Client: Which surface of the target does this antibody Fv cover?

Consultant: It covers a face of strands and adjoining loops on a PilZ domain-containing protein from Methylobacterium, where hydrophobic side chains lie among charged ones.

Client: Here is the target: MSENRSLVRRQTFRHAEIIISAALAFTCSVANLTEAGALLLVRSESAVPDVFDLTIGPSDDRHPCRVIWRLPGEVGVCFETTRAEA

And the starting Fv: VH: QVQLVQSGAEVKKPGSSVKVSCKASGGTSDRLAFGWVRQAPGQGLEWVGSVIPSSGTANYARKFQGRVTITADKSSNIAYMELTSLRFEDTAVYYCARVYIPRGFLFGILYPRYMDVWGQGTTVTVSS VL: QSALTQPPSASGSPGQSVTISCTGTYNDDDDDYVFSWYQQHAGKVPKLMIFESFIPHSGVPDRFSGSKSGNTASLTVSGLQAEDEADYYCSSYDDDTERFVFGGGTKLTVL

Predicted starting complex, target first:
Amino acid sequence: MSENRSLVRRQTFRHAEIIISAALAFTCSVANLTEAGALLLVRSESAVPDVFDLTIGPSDDRHPCRVIWRLPGEVGVCFETTRAEA
Amino acid sequence: QVQLVQSGAEVKKPGSSVKVSCKASGGTSDRLAFGWVRQAPGQGLEWVGSVIPSSGTANYARKFQGRVTITADKSSNIAYMELTSLRFEDTAVYYCARVYIPRGFLFGILYPRYMDVWGQGTTVTVSS
Amino acid sequence: QSALTQPPSASGSPGQSVTISCTGTYNDDDDDYVFSWYQQHAGKVPKLMIFESFIPHSGVPDRFSGSKSGNTASLTVSGLQAEDEADYYCSSYDDDTERFVFGGGTKLTVL
């Protein structure tokens, strides 16, 4: 068993925001988080744009994301360390 | 879209058993876990147990351990709840519900989260 | 395995906001409660309203919102309407015991 997998599985789910524009964001939950990407639980997977910034918890840090796949109620994303204007 | 249709009402004597079925139909969701929740007259919701058909794993509330068996047939999308040694206090409406489990990345563990689709309920009356 | 405690009743007048609380019995060091909220009108089946503590389910009006602080979740109904009169249940899944639990329910009355 890889070290700390059980501890990673027990981390609290994080309230997050999918930033659409200065005036619009969608609330989501970060259900699985790695350095490379995340699983986001969402109200409507079809409403999530292909690229967006994600804010997690109270932090103002923006995490550039690209959607890799969509399923009912969820999207899988990868994090981009830097992104030219899309 | 996804609908859960349960078997009809049952009237049973104390000490007997009941088996309730729940068939999932319609929709495109492939989340194949079933939960069972009961509600006695005038009372709140009480989780009985759940089953994940892909692993065959079933989990039960402690108060039902030893008296309940929950199974599922993933080829037919039918789940069953059997409750044995029935008592008067087992009189309730028994709901099945689809349990949402995220798909996740390949390296992650998937946990049940909530019950998003509910069956119509099956009334079980335990009466002498 | 945690019990969830809800007030047995809540009330408000049309147009007001009402908040229903749901508290777990203990809070360990990873504070990992994930809450859901269900609405049940008299004689009807339960309906999922809020999942992941915060997210309104598809088709749920925006006046329903969820929040969480530690082991306590809150369901807030703003702009209260007559049709909001129902029983409300919180629920959580405990990944250590692999069990769901429901709160005792809160009867919301619209005055």
């Amino acid at each position: 068993m890889s070290e700390n997998r059980s501890l990673v599985r027990r981390q609290t789910f994080r309230h997050a925001e999918i930033i659409i524009s200065a005036a619009l964001a969608f609330t989501c939950s970060v259900a699985n988080l790695t350095e490379a990407g995340a699983l986001l639980l969402v109200r409507s997977e079809s409403a999530v744009p292909d690229v967006f910034d994600l804010t997690i918890g109270p932090s103002d840090d923006r995490h550039p994301c690209r959607v890799i796949w969509r399923l009912p109620g969820e999207v899988g994303v990868c994090f981009e360390t830097t992104r030219a204007e899309a | 879209q996804v609908q859960l249709v349960q078997s009809g009402a049952e009237v049973k004597k104390p000490g007997s058993s009941v088996k309730v079925s729940c068939k999932a139909s319609g929709g495109t969701s492939d989340r194949l876990a079933f939960g069972w929740v009961r509600q006695a007259p005038g009372q709140g919701l009480e989780w009985v147990g759940s089953v994940i058909p892909s692993s065959g794993t079933a989990n039960y509330a402690r108060k039902f351990q030893g008296r309940v068996t929950i199974t599922a047939d993933k080829s037919s999308n039918i789940a069953y709840m059997e409750l044995t040694s029935l008592r008067f206090e087992d009189t309730a409406v028994y709901y099945c519900a689809r349990v949402y489990i995220p798909r996740g990345f390949l390296f992650g563990i998937l946990y049940p989260r909530y019950m998003d689709v509910w069956g119509q309920g099956t009334t079980v009356t335990v009466s002498s | 395995q945690s019990a969830l405690t809800q007030p047995p009743s809540a009330s408000g007048s049309p147009g007001q906001s009402v908040t229903i609380s749901c508290t777990g019995t203990y809070n360990d060091d990873d504070d990992d409660y994930v809450f859901s909220w269900y609405q049940q009108h008299a004689g009807k089946v339960p309906k999922l309203m809020i999942f992941e503590s915060f997210i309104p389910h598809s088709g749920v009006p925006d006046r329903f919102s969820g929040s969480k602080s530690g082991n306590t979740a809150s369901l807030t109904v703003s702009g209260l309407q007559a049709e909001d009169e129902a029983d409300y249940y919180c629920s959580s899944y405990d990944d250590d015991t692999e069990r769901f639990v429901f709160g005792g329910g809160t009867k919301l009355t619209v005055l």

Consultant: H: and L: mark the binder's heavy and light chains, target residues have no prefix, and numbering is sequential along each chain. All structures and effects come from comparing computed models, not from measurement.

Client: Would you expect H:F107->L with L:I55->W to loosen the binder's hold?

Consultant: Yes, the predicted hold loosens greatly. H:F107 in CDR-H3 originally rests on T34, and L:I55 in CDR-L2 on C28 and R43. The variant has no reliable pose. Tryptophan may be too bulky, but neither substitution can be blamed alone.

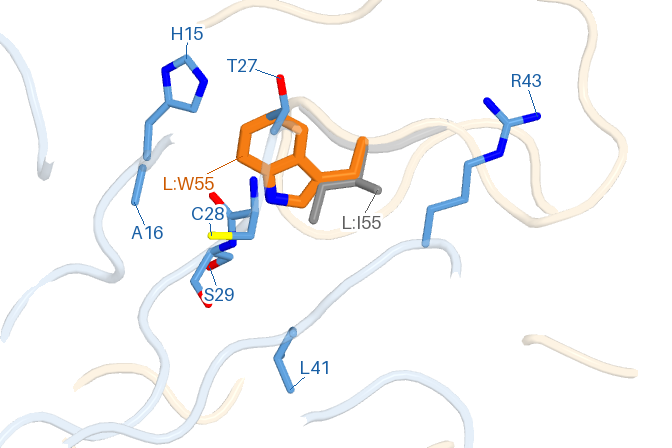
L:I55->W laid onto the earlier pose, with the old side chain gray, the new one orange, and target residues including C28 and R43 blue. Each close-up shows one of several predicted models, with close polar atoms joined by dashes; a bond that most other predictions lack is treated as absent in the text.

Client: How does H:G104->L change affinity?

Consultant: It is predicted to lower it. This CDR-H3 glycine's backbone hydrogen-bonds to E74, whereas leucine makes no lasting contact, although L:F54 gains one with T27. The loop may need glycine's small size or flexibility.

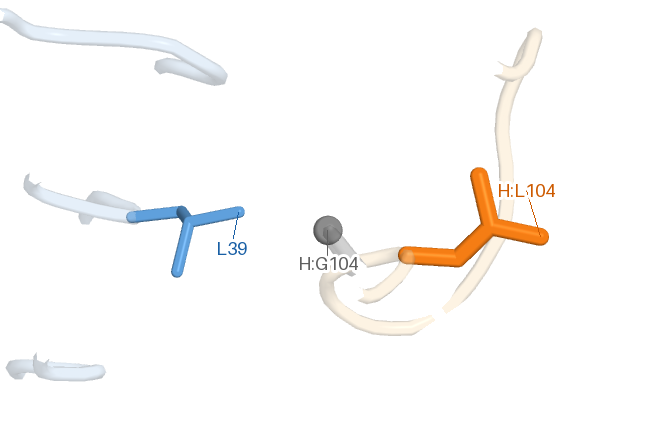
H:G104->L, with target L39.

Client: I'm tempted to drop L:F51->Y from the panel. Would I miss a better binder?

Consultant: No, drop it; predicted binding declines sharply. This framework phenylalanine lies against V42, and with tyrosine the complex cannot be placed confidently. The added hydroxyl may fit poorly there.

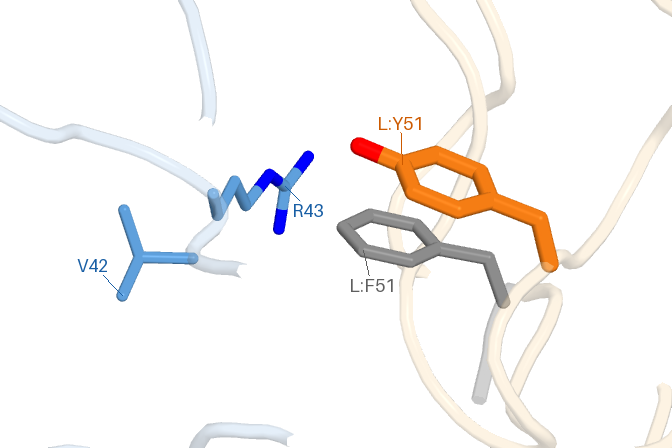
L:F51->Y, with target V42 and R43.

Client: Is the H:I101->M variant a stronger binder than the running best?

Consultant: No, it is modelled as equivalent. The CDR-H3 isoleucine has no stable contact and methionine only grazes E74, apparently adding little. The starting design remains the running best.

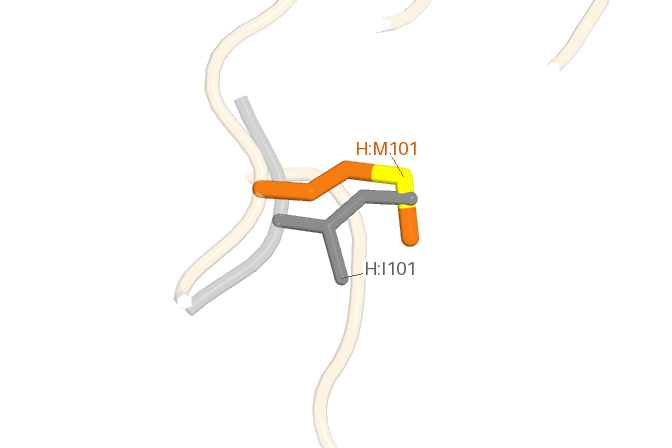
H:I101->M, with no target residue near enough to draw.

Client: Would H:R113->W with L:D95->Q loosen the hold?

Consultant: Yes, the computed hold is far looser. H:R113 in CDR-H3 lies against F13 and L41, while L:D95 in CDR-L3 just brushes R9. With both replaced, no dependable pose emerges. The arginine seems the greater loss, but this round cannot separate them.

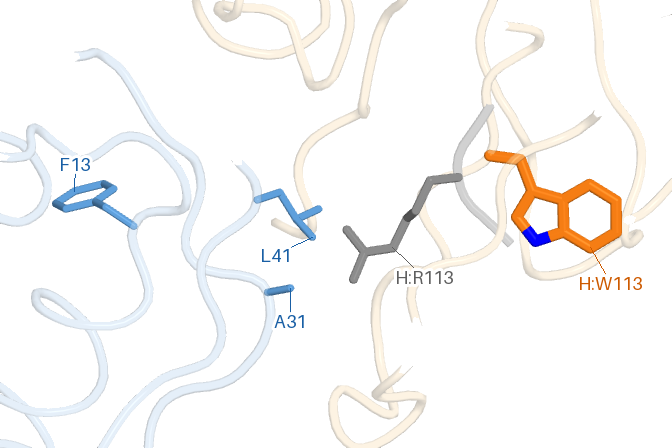
H:R113->W, with target F13, A31 and L41.

Client: What do H:F105->L and L:F54->Y together do to affinity?

Consultant: They are predicted to raise it, and both enter the running best. H:F105 in CDR-H3 only skims W69, whereas leucine settles against F13 and L39 in a shifted pose. Either ring at L:54 in CDR-L2 meets H15. H:Y100 gains packing with E74, while H:F107 leaves T34 and L:V34 leaves F13. Leucine plausibly suits its hydrophobic partners, though the credit belongs to the pair.

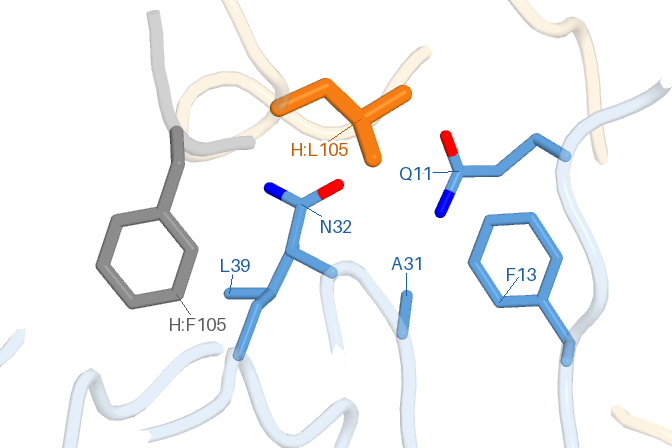
H:F105->L, with the old binder laid onto the new pose and target residues including F13 and L39.

Client: If I skip L:F51->Y on this new background, do I miss a better binder?

Consultant: No, modelled binding again falls steeply. Packing against V42 gives way to a hydrogen bond with its backbone, the pose moves, and L:I55 loses T27. The polar bond apparently cannot replace the nonpolar fit.

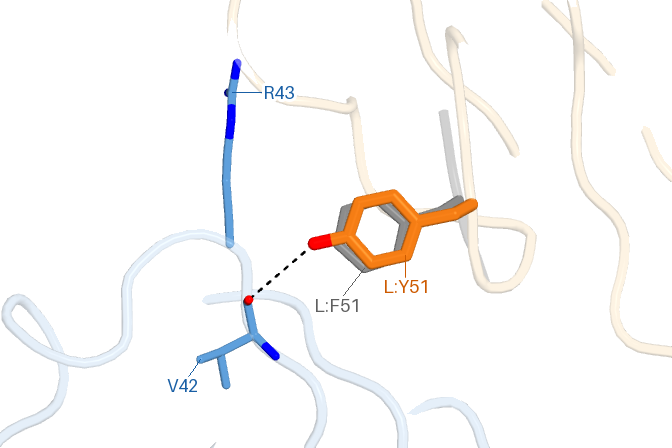
L:F51->Y, with target V42 and R43.

Client: Is H:R113->A with L:D96->E stronger than the running best?

Consultant: No, it is predicted to be weaker. Alanine gives up arginine's contact with F13, and the pose shifts. Neither acid at L:96 in CDR-L3 engages the target steadily, so the shortened arginine is the likelier, though unproven, cause.

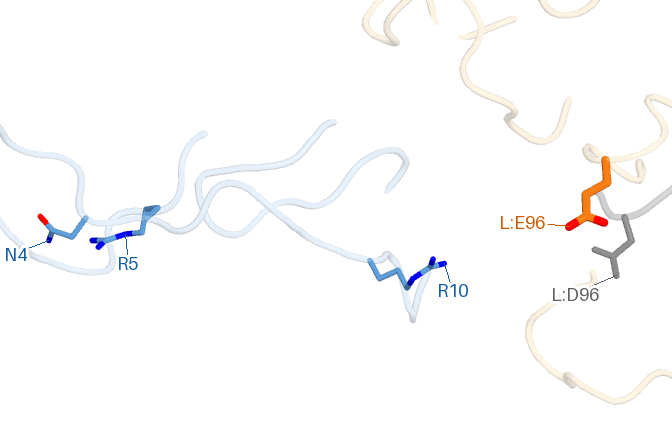
L:D96->E, with target N4, R5 and R10.

Client: Would you expect L:V34->P to loosen the hold?

Consultant: No, it tightens the predicted hold and is carried forward. This CDR-L1 valine has no steady partner, but proline meets F13. As the pose adjusts, L:E52 and L:Y54 also reach F13, and H:R113 hydrogen-bonds to the T12 backbone. Proline's ring suits an aromatic face and may also stiffen the loop.

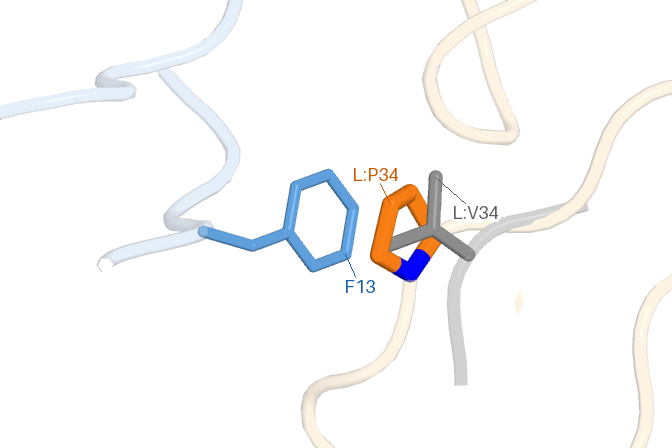
L:V34->P, with target F13.

Client: How does H:L110->D with L:Y54->F change affinity?

Consultant: Computed affinity stays about level, so neither is kept. H:L110 in CDR-H3 contacts N32 and L39, while aspartate merely grazes Q11. Phenylalanine at L:54 retains F13 and H15 but loses T27, and L:D95 loses its bond to the Q11 backbone. The contacts don't explain why this costs so little.

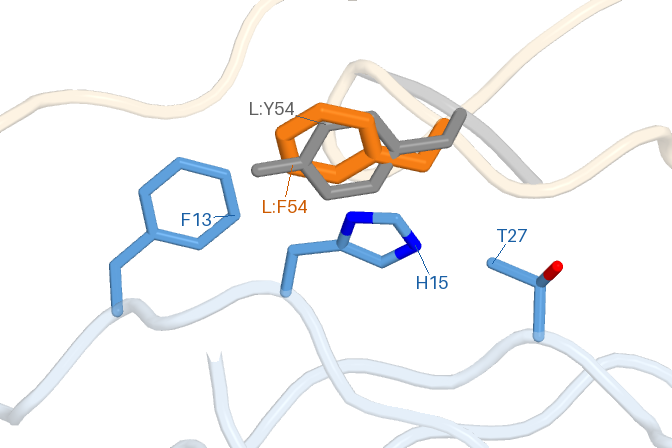
L:Y54->F, with target F13, H15 and T27.

Client: Would dropping H:Y111->G mean missing a better binder?

Consultant: No, binding is expected to decline. This CDR-H3 tyrosine leans on Q11, which glycine hardly reaches. The pose shifts, H:R113 trades T12 and L41 for F13, and L:E52 loses F13. The ring may help brace the loop.

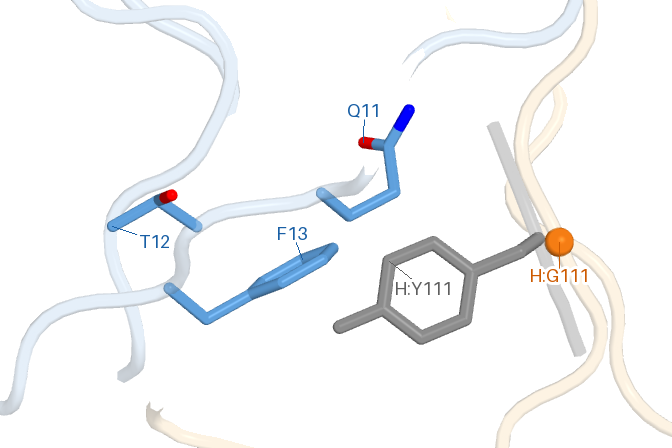
H:Y111->G, with target Q11, T12 and F13.

Client: Is the H:R31->Y variant stronger than the running best?

Consultant: Yes, it is modelled as stronger and becomes the running best. This CDR-H1 arginine's initial salt bridge with E74 is already gone, and tyrosine has no steady contact either. The effect may be indirect: H:Y100 gains packing and a hydrogen bond with the G73 backbone, and L:S53 reaches F13, although the L:V60 backbone loses its bond to R43.

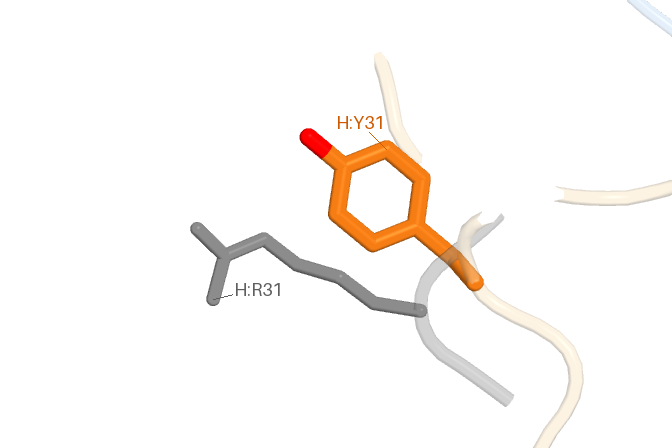
H:R31->Y, with no target residue close enough to show.

Client: Should I expect H:R103->L to loosen the hold?

Consultant: Yes, the predicted hold loosens. Both residues at this CDR-H3 position touch L71 and bond to E74 through their backbone, so the contacts leave the decline unexplained.

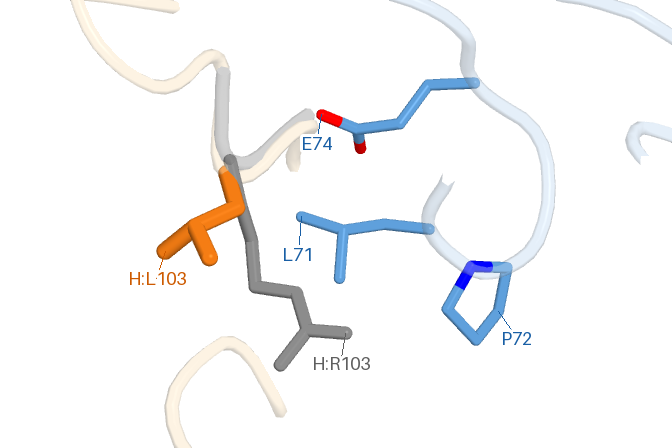
H:R103->L, with target L71, P72 and E74.

Client: How does L:D96->R affect affinity?

Consultant: Predicted affinity is about unchanged, and it isn't kept. Aspartate has no stable contact, while arginine puts a positive charge near R10, and L:S53 loses F13. Any repulsion seems tolerable, perhaps because water screens it.

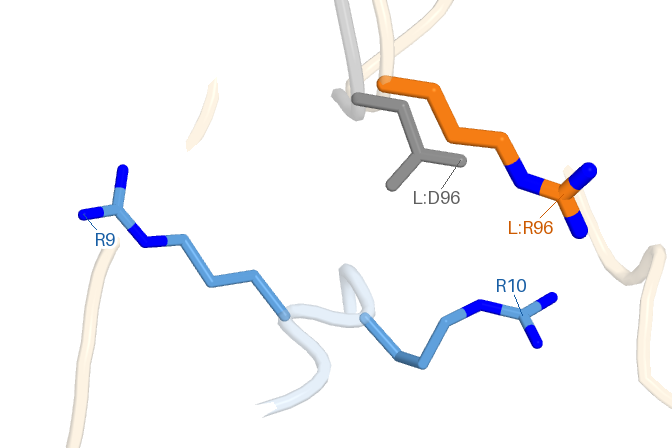
L:D96->R, with target R9 and R10.

Client: I'm inclined to leave out H:R103->Y. Would I lose a better binder?

Consultant: No, computed binding declines. Tyrosine also preserves the L71 contact and the backbone bond to E74. Since both neutral replacements do worse, arginine's charge may help near the acidic E74, even without a salt bridge.

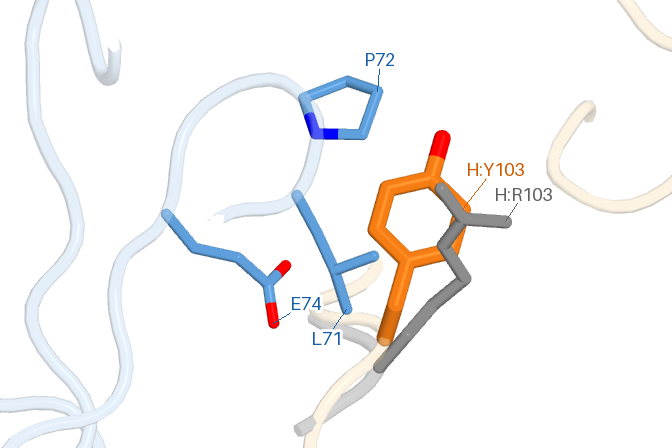
H:R103->Y, with target L71, P72 and E74.

Client: Does H:Y100->F bind more strongly than the running best?

Consultant: No, it is predicted to be equivalent, so tyrosine stays. This CDR-H3 tyrosine hydrogen-bonds to E74 and the backbones of P72 and G73. Phenylalanine loses those bonds, keeps packing with G73 and adds L41, while H:L110 leaves L39. The new hydrophobic contact may offset the losses.

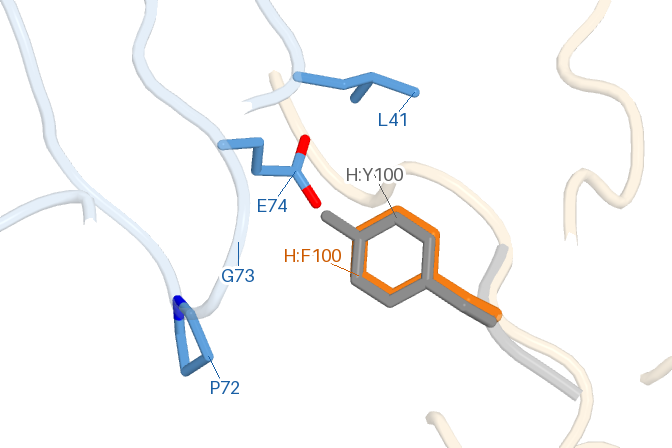
H:Y100->F, with target L41, P72, G73 and E74.

Client: Would H:R113->W on its own loosen the hold?

Consultant: Yes, the modelled hold loosens greatly. Arginine bonds to the T12 backbone and lies against L41, whereas tryptophan finds no steady partner. In the shifted pose, H:Y100 loses G73 and H:F107 loses its backbone bond to N32. New light-chain contacts, including a salt bridge from L:E52 to R14, apparently cannot compensate. This site seems to favor a long, flexible, polar side chain.

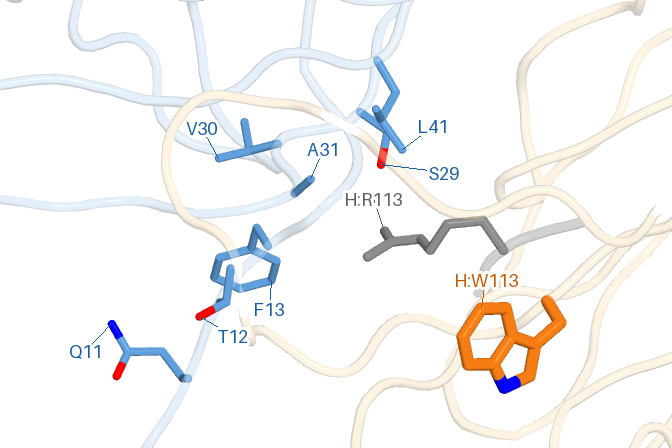
H:R113->W, with target residues including T12, F13 and L41.

Client: Which design is best overall?

Consultant: The one carrying H:R31->Y, H:F105->L, L:V34->P and L:F54->Y. It has a confidently modelled interface and is predicted to bind far better than the start: VH: QVQLVQSGAEVKKPGSSVKVSCKASGGTSDYLAFGWVRQAPGQGLEWVGSVIPSSGTANYARKFQGRVTITADKSSNIAYMELTSLRFEDTAVYYCARVYIPRGLLFGILYPRYMDVWGQGTTVTVSS VL: QSALTQPPSASGSPGQSVTISCTGTYNDDDDDYPFSWYQQHAGKVPKLMIFESYIPHSGVPDRFSGSKSGNTASLTVSGLQAEDEADYYCSSYDDDTERFVFGGGTKLTVL

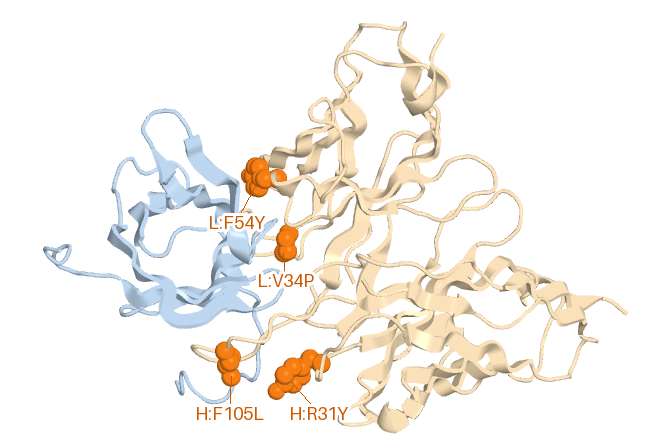
The final complex, with the target pale blue, the binder pale orange, and side chains that differ from the start as orange spheres.

Client: So what does this target want from a binder?

Consultant: The predictions favor close packing around F13, with proline at L:34 and support from L:E52, L:S53 and an aromatic ring at L:54. In CDR-H3 they favor an aromatic ring at H:100, arginine at H:103 and glycine at H:104 along the stretch from L71 to E74, tyrosine at H:111 against Q11, and arginine at H:113 spanning T12 and L41. Leucine at H:105 is favored as a pair with L:Y54, and tyrosine at H:31 seems to help indirectly.

They disfavor adding a hydroxyl to L:F51 beside V42, putting tryptophan at H:113 or leucine at H:104, removing the H:Y111 ring, and replacing H:R103 with leucine or tyrosine.